User: The target is the transcriptional regulator MraZ from Acidimicrobiia.

Target sequence: MTGHRTLFVGVHEHTLDGKGRLILPSGFRSHLAGGAYITALDSCVGILPVDEFAETADQLRSQVGGEQVDINALRSFAAQADFVVPDGQGRMRILPHLRAAAGLERKVIVTGMIRRIEVWNPDRWAEVQSVGTERLADAITHGRGIADA

Starting binder: MSFREEFEQVFRKNFALGDLIGFIMEYSAVLFRFEQEASPEEAKRIKAEGHRLFVEGFKEEEEASQ

Here is the predicted structure of the unmutated complex.
């Protein structure tokens, strides 16, 4: 079977418990039963299946290309990542430093980004969706105005 | 075989081949197995040591590359 069969889609409102644990949406659990890596992304927390984490790390390495700034980003990516196995109830703990990096509090947005799961602060998620919707609408408007010839 | 011995074997096999994807896949499988078999406290210790060795592997890869 191929690795591209892992598809995470949809948006879910969730709550972290007192220990910072997230109950995975039921549709996401089977893909993470063997463990996953939790890491900080630009403005959110990412939960990556092992194969996606491995591919992401390899892609980052190939993009670093010997520059020290880029190698430090790869080093930071590796140091921040936490290997987590969901418990019997499908819960995964997000470590305090990862929650702090993404501004996560008790209420979170859990969203599928095809090959990974993202966990967002709700206010930041709303802001990102608002901008994305505007840019898509602008692209459609300009696309019709720039039609060939 | 101890956790450290298994990790060193995985590191030597995959790092010598320059296969980061293979390394991460096998490393994760070792971590998963020990987390399933060990007590919660030992699993925490094994994960912490594995993470340290994982980060050291990136340093050694950096030194080997140009």

All structures here are predicted, and the binding outcomes are computed from them rather than measured.

What happens with leucine in place of the binder's Ser28?

Expert: Predicted affinity is far lower. Ser28, on helix 2, hydrogen-bonds to target Tyr37 and rests against that ring and Val50. Leucine yields no reliable model of the complex, probably because it removes the hydroxyl and crowds a tight spot. The starting binder remains the working design.

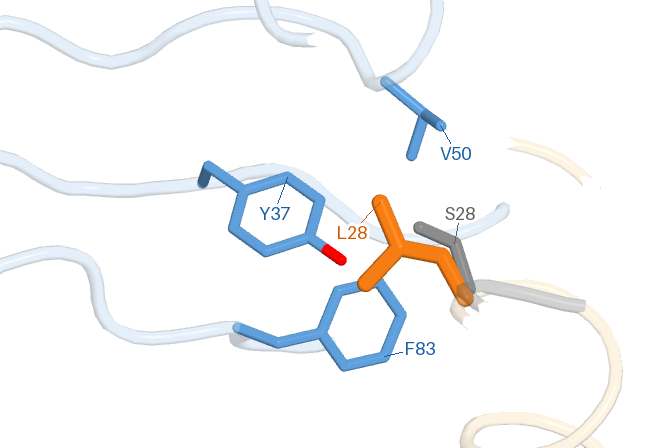
Leucine (orange) in place of binder Ser28 (gray), with target Tyr37, Val50 and Phe83 in blue. Each close-up shows one of several predicted models, with close polar atoms joined by dashes; only those that persist from model to model count as bonds in the text.

User: What about glutamate in place of Lys47?

Expert: It is predicted to destabilize the complex severely. From helix 3, the binder's lysine forms a salt bridge with target Asp82 and a hydrogen bond to the backbone of Phe83. The variant cannot be placed with confidence, but an acid would be expected to repel Asp82.

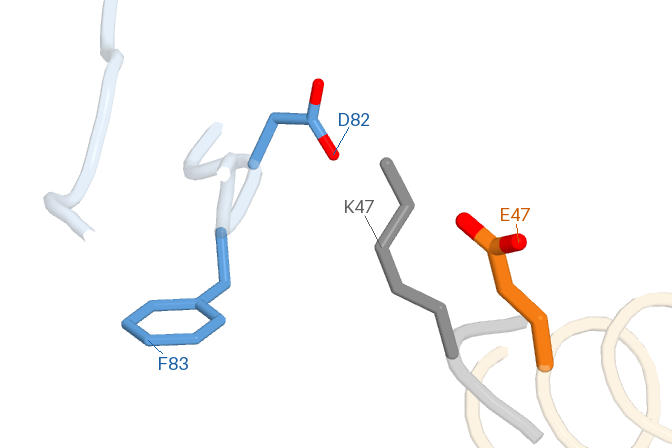
Glutamate in place of binder Lys47, with target Asp82 and Phe83.

User: And asparagine in place of Leu20?

Expert: Predicted affinity decreases sharply. Leu20, on binder helix 2, lies against target Ala57 and Arg61. How the variant sits is uncertain, though a polar amide seems a poor partner for alanine's methyl group and arginine's hydrocarbon stem.

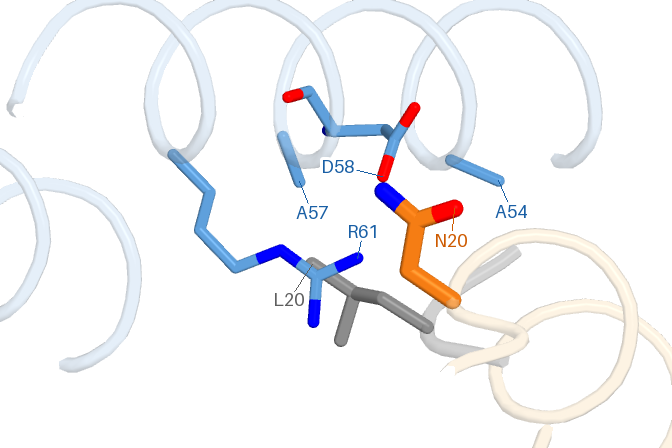
Asparagine in place of binder Leu20, near target Ala57 and Arg61.

User: How does asparagine in place of Ile21 fare?

Expert: Predicted affinity is about the same. The binder's isoleucine, on helix 2, touches target Ala54, Glu55 and Asp58, while asparagine keeps only Asp58. Binder Met25 picks up Ala54, which may compensate. The mutation is not kept.

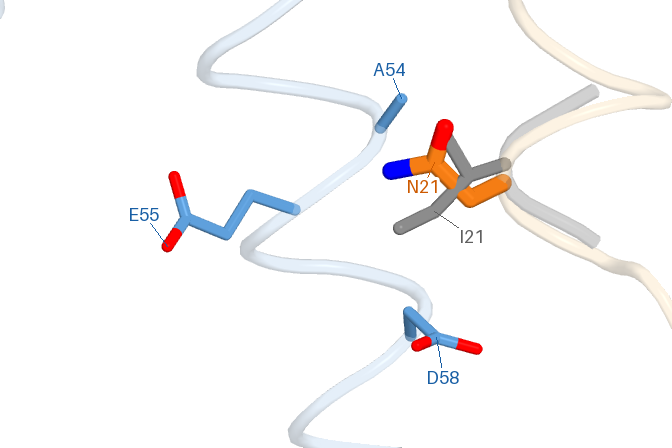
Asparagine in place of binder Ile21, with target Ala54, Glu55 and Asp58.

User: The next round puts methionine in place of Lys47. What follows?

Expert: The binder is predicted to bind far worse, with no dependable bound arrangement. Methionine has much of lysine's length but cannot supply its salt bridge to target Asp82 or its hydrogen bond to Phe83. This suggests that the charged tip matters.

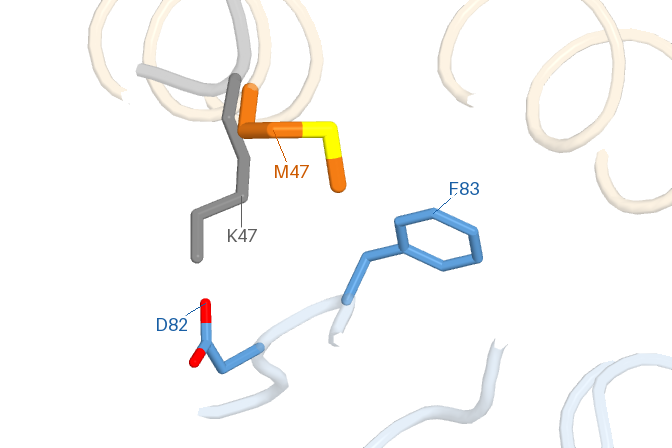
Methionine in place of binder Lys47, beside target Asp82 and Phe83.

User: What does glutamate in place of Val55 do?

Expert: Predicted affinity is much lower. Val55, on binder helix 3, makes a nonpolar contact with target Ala79. The variant's contacts are unresolved, but partly burying a charge against alanine is likely to be costly.

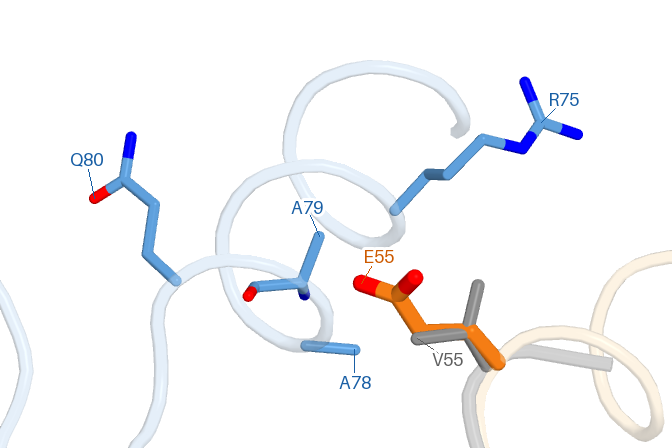
Glutamate in place of binder Val55, near target Arg75, Ala78 and Ala79.

User: And glutamine in place of Phe58?

Expert: This is predicted to destabilize the complex greatly. The binder's ring extends from helix 3 to cover target Leu74 and Ala78. Glutamine gives no trustworthy placement and is presumably too small and polar for that hydrophobic patch.

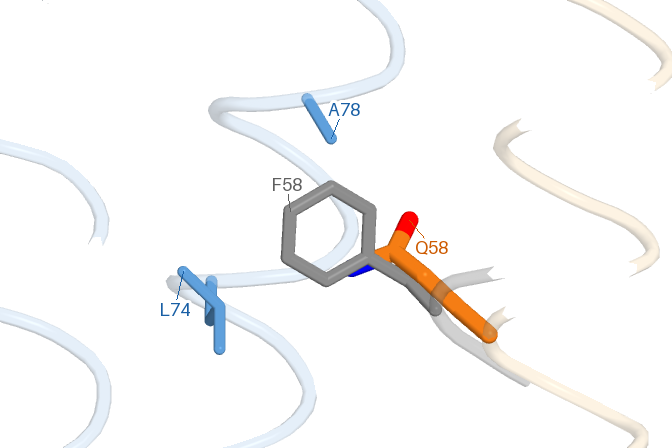
Glutamine in place of binder Phe58, with target Leu74 and Ala78.

User: What about proline in place of Phe54?

Expert: Predicted affinity decreases steeply, leaving the binding mode uncertain. Binder Phe54 leans on target Phe53 and Ala78. Proline removes the ring and may also distort helix 3, and this round cannot separate those effects.

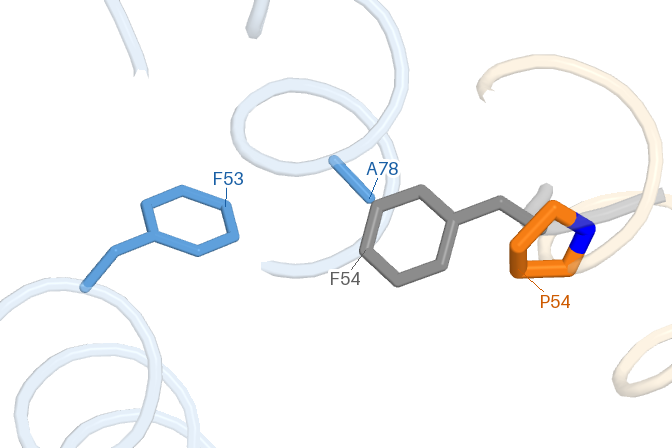
Proline in place of binder Phe54, with target Phe53 and Ala78.

User: How about methionine in place of Ile24?

Expert: It is predicted to bind worse. Ile24, on binder helix 2, nestles against target Phe53 and Ala54. Methionine is also hydrophobic, yet gives no reliable complex, so isoleucine's compact, branched shape may matter.

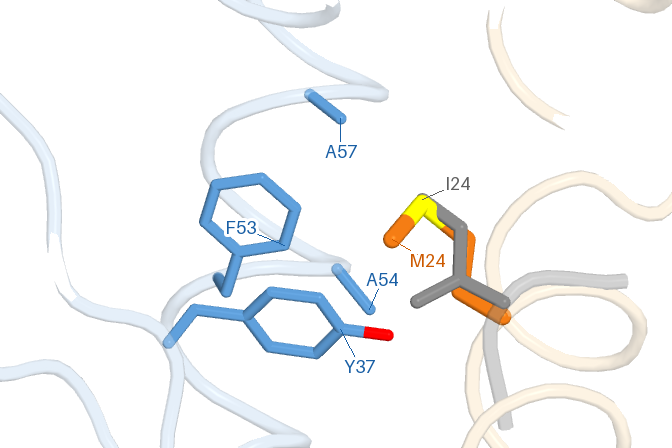
Methionine in place of binder Ile24, near target Phe53 and Ala54.

User: What comes of phenylalanine in place of Ser28?

Expert: Predicted affinity is far lower, and the binder's position is in doubt. Like leucine, phenylalanine cannot reproduce serine's hydrogen bond to target Tyr37 and adds bulk near Val50. Either cost could explain both results.

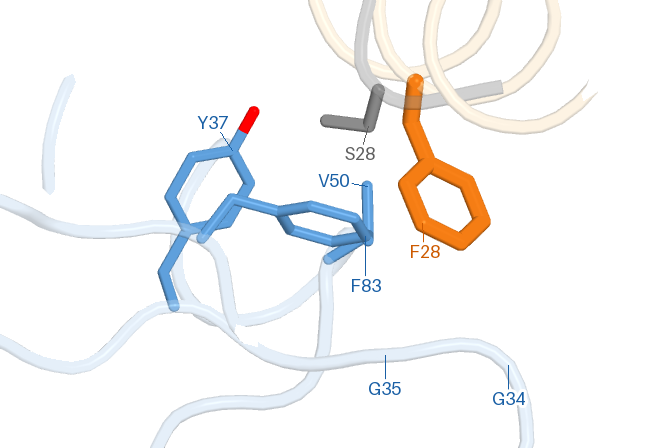
Phenylalanine in place of binder Ser28, among target Tyr37, Val50 and Phe83.

User: And phenylalanine in place of Tyr27?

Expert: The variant is predicted to bind much worse. Tyr27, on binder helix 2, only grazes target Tyr37, yet removing its hydroxyl leaves no convincing bound structure. The contacts do not explain so large a loss.

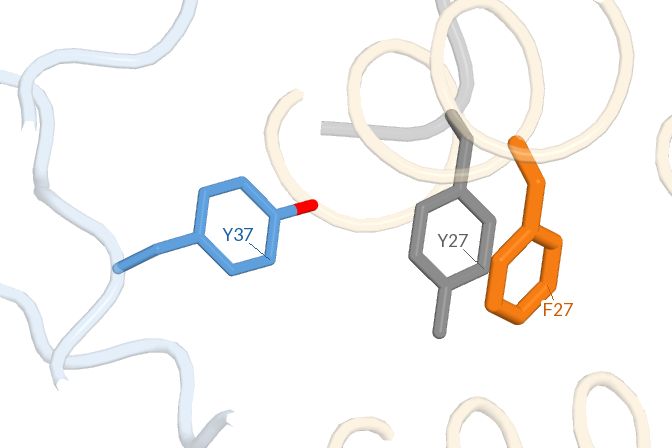
Phenylalanine in place of binder Tyr27, with target Tyr37.

User: What happens with arginine in place of Lys59?

Expert: Predicted affinity is essentially unchanged. Lys59, on binder helix 3, brushes target Arg75, while arginine retains the positive charge and makes no lasting contact. Binder Phe32 loses touch with target Phe83 at no apparent cost. The working design stays as it is.

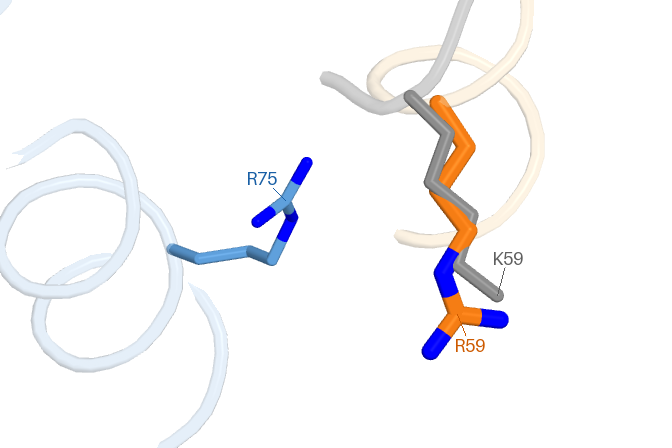
Arginine in place of binder Lys59, with target Arg75.

User: What about glutamate in place of Leu20?

Expert: Predicted affinity decreases greatly. Glutamate could in principle pair with target Arg61, but no credible complex emerges. Together with the asparagine result, this suggests that target Ala57 and Arg61 need nonpolar packing from this position.

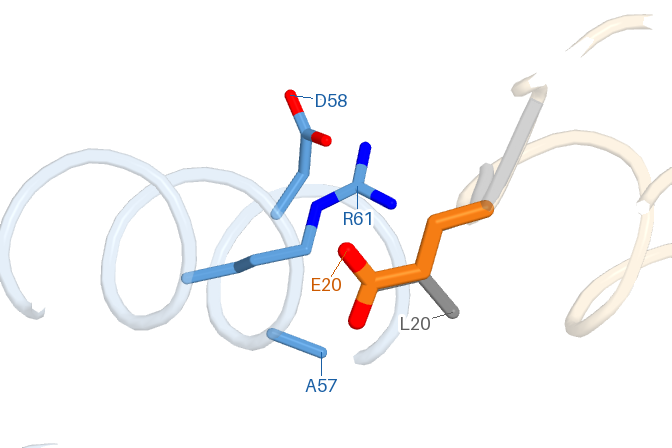
Glutamate in place of binder Leu20, near target Ala57, Asp58 and Arg61.

User: And histidine in place of Lys47?

Expert: It is predicted to destabilize the complex strongly, and its geometry is unresolved. Histidine is shorter than lysine and mostly neutral, so it probably cannot maintain the links to target Asp82 and Phe83. All three replacements here give up a dependable positive charge.

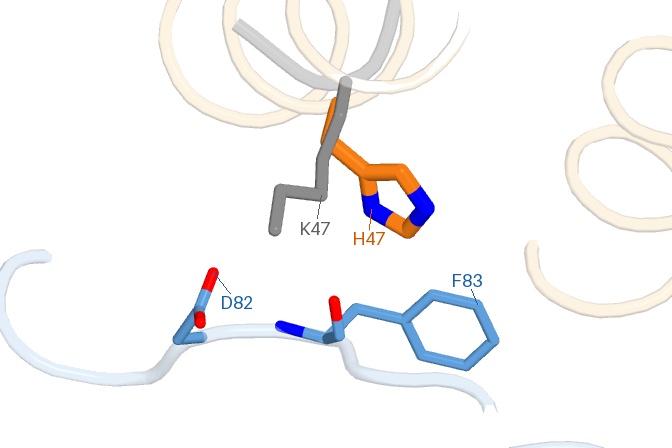
Histidine in place of binder Lys47, with target Asp82 and Phe83.

User: How does asparagine in place of Lys59 fare?

Expert: Predicted affinity is higher, and the mutation enters the working design. Lysine's faint contact with target Arg75 gives way to no steady contact, while binder Lys47 gains packing against target Phe83. Removing a positive charge near Arg75 may ease repulsion, which would fit the lack of benefit from arginine.

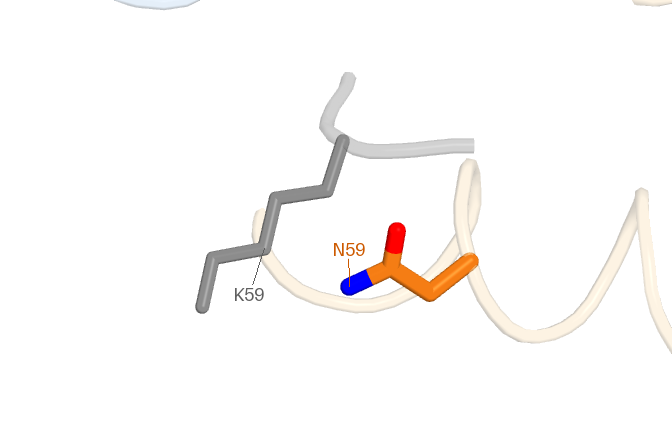
Asparagine in place of binder Lys59.

User: On that background, what does isoleucine in place of Glu62 do?

Expert: Predicted affinity increases greatly. Glu62, on binder helix 3, meets target Ile71 and Arg75 in the starting complex but has no steady partner in the working design. Isoleucine settles against target Arg61, Ile71 and Leu74, whose hydrocarbon surfaces likely suit a nonpolar side chain.

Nearby, binder Phe58 gains contact with target Ala57, and binder Asn59 and Glu63 with target Arg75. Binder Glu35 and Lys47 lose packing against target Val85 and Phe83, respectively. Ile62 is carried forward.

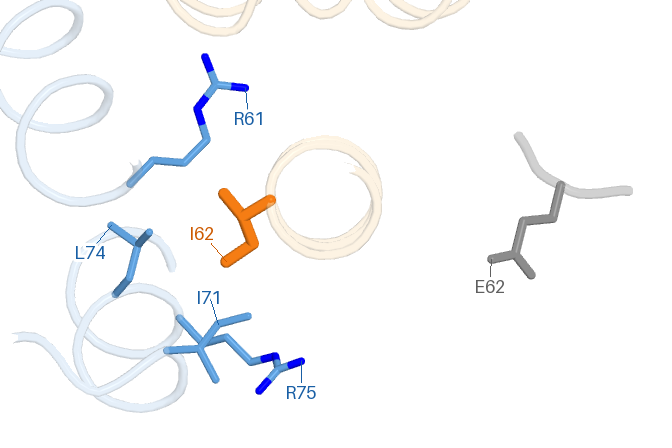
Isoleucine in place of binder Glu62, with target Arg61, Ile71, Leu74 and Arg75.

User: What about alanine in place of Ile62?

Expert: It is predicted to bind far worse. Alanine still reaches target Leu74 but loses Arg61 and Ile71. Binder Val55 also parts from target Ala79, and binder Asn59 and Glu63 stop packing against target Arg75. A methyl group appears too small for the site, so Ile62 stays.

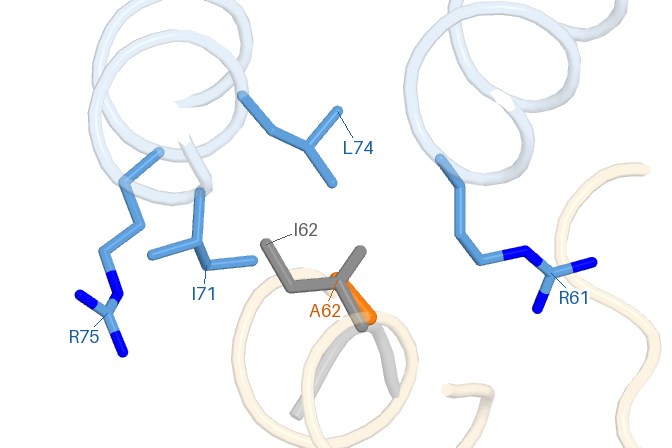
Alanine in place of binder Ile62, near target Arg61, Ile71 and Leu74.

User: And glutamine in place of Gly18?

Expert: Predicted affinity holds about level. In this binder loop, either residue only skims target Arg61. Binder Glu61 loses its salt bridge to that arginine, and binder Glu63 its packing against target Arg75, suggesting that neither contact is decisive. The working design keeps glycine.

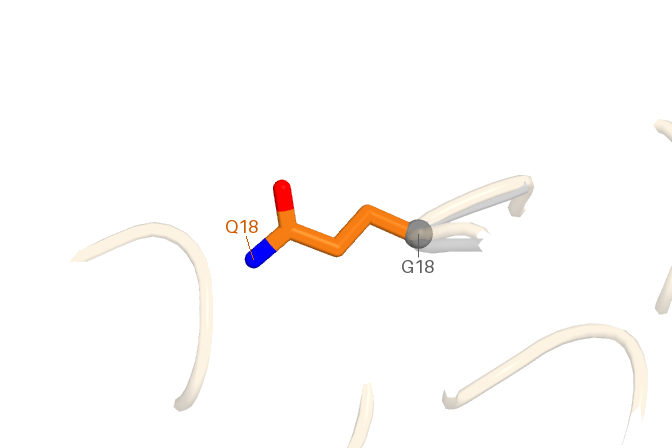
Glutamine in place of binder Gly18.

User: What happens with aspartate in place of Glu63?

Expert: There is little change in predicted affinity. Glu63, on binder helix 3, both rests against target Arg75 and forms a salt bridge with it. The shorter aspartate keeps only the bridge, and binder Asn59 also loses contact with Arg75. The charge pairing may be enough here, but the mutation is not adopted.

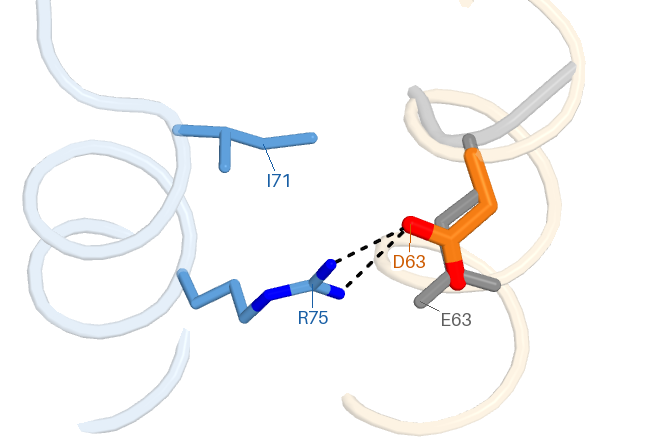
Aspartate in place of binder Glu63, with target Ile71 and Arg75.

User: Which design is best overall?

Expert: The working design, with asparagine in place of Lys59 and isoleucine in place of Glu62. It is predicted to bind far better than the start, and its interface is modelled with confidence.

Final sequence: MSFREEFEQVFRKNFALGDLIGFIMEYSAVLFRFEQEASPEEAKRIKAEGHRLFVEGFNEEIEASQ

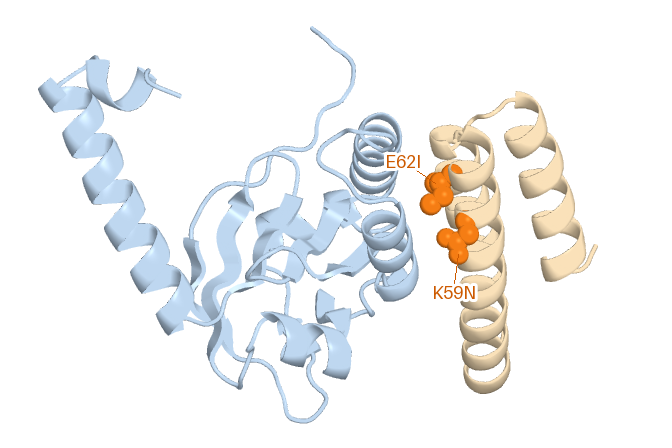
The whole final complex, with the target pale blue, the binder pale orange and the side chains that differ from the start as orange spheres.

User: What does this target want from a binder?

Expert: The predictions favor a largely hydrophobic face across two helices, with a few precise polar contacts. On binder helix 2, they favor nonpolar Leu20 against target Ala57 and Arg61, branched Ile24 against target Phe53 and Ala54, and small Ser28 hydrogen-bonding to target Tyr37. Binder Tyr27 is also preferred over phenylalanine, for unclear reasons.

On helix 3, they favor positive Lys47 at target Asp82, nonpolar Val55 at target Ala79, aromatic Phe58 over target Leu74 and Ala78, and a sizeable hydrophobic residue such as Ile62 against target Arg61, Ile71 and Leu74. Near target Arg75, neutral Asn59 does better than a positive residue. Binder positions 18, 21 and 63 each tolerate the one substitution tried.

In the binder, the predictions argue against polar side chains at 20, 55 and 58, bulky nonpolar ones at 28, loss of the positive charge at 47, proline at 54 and shrinking 62 to alanine.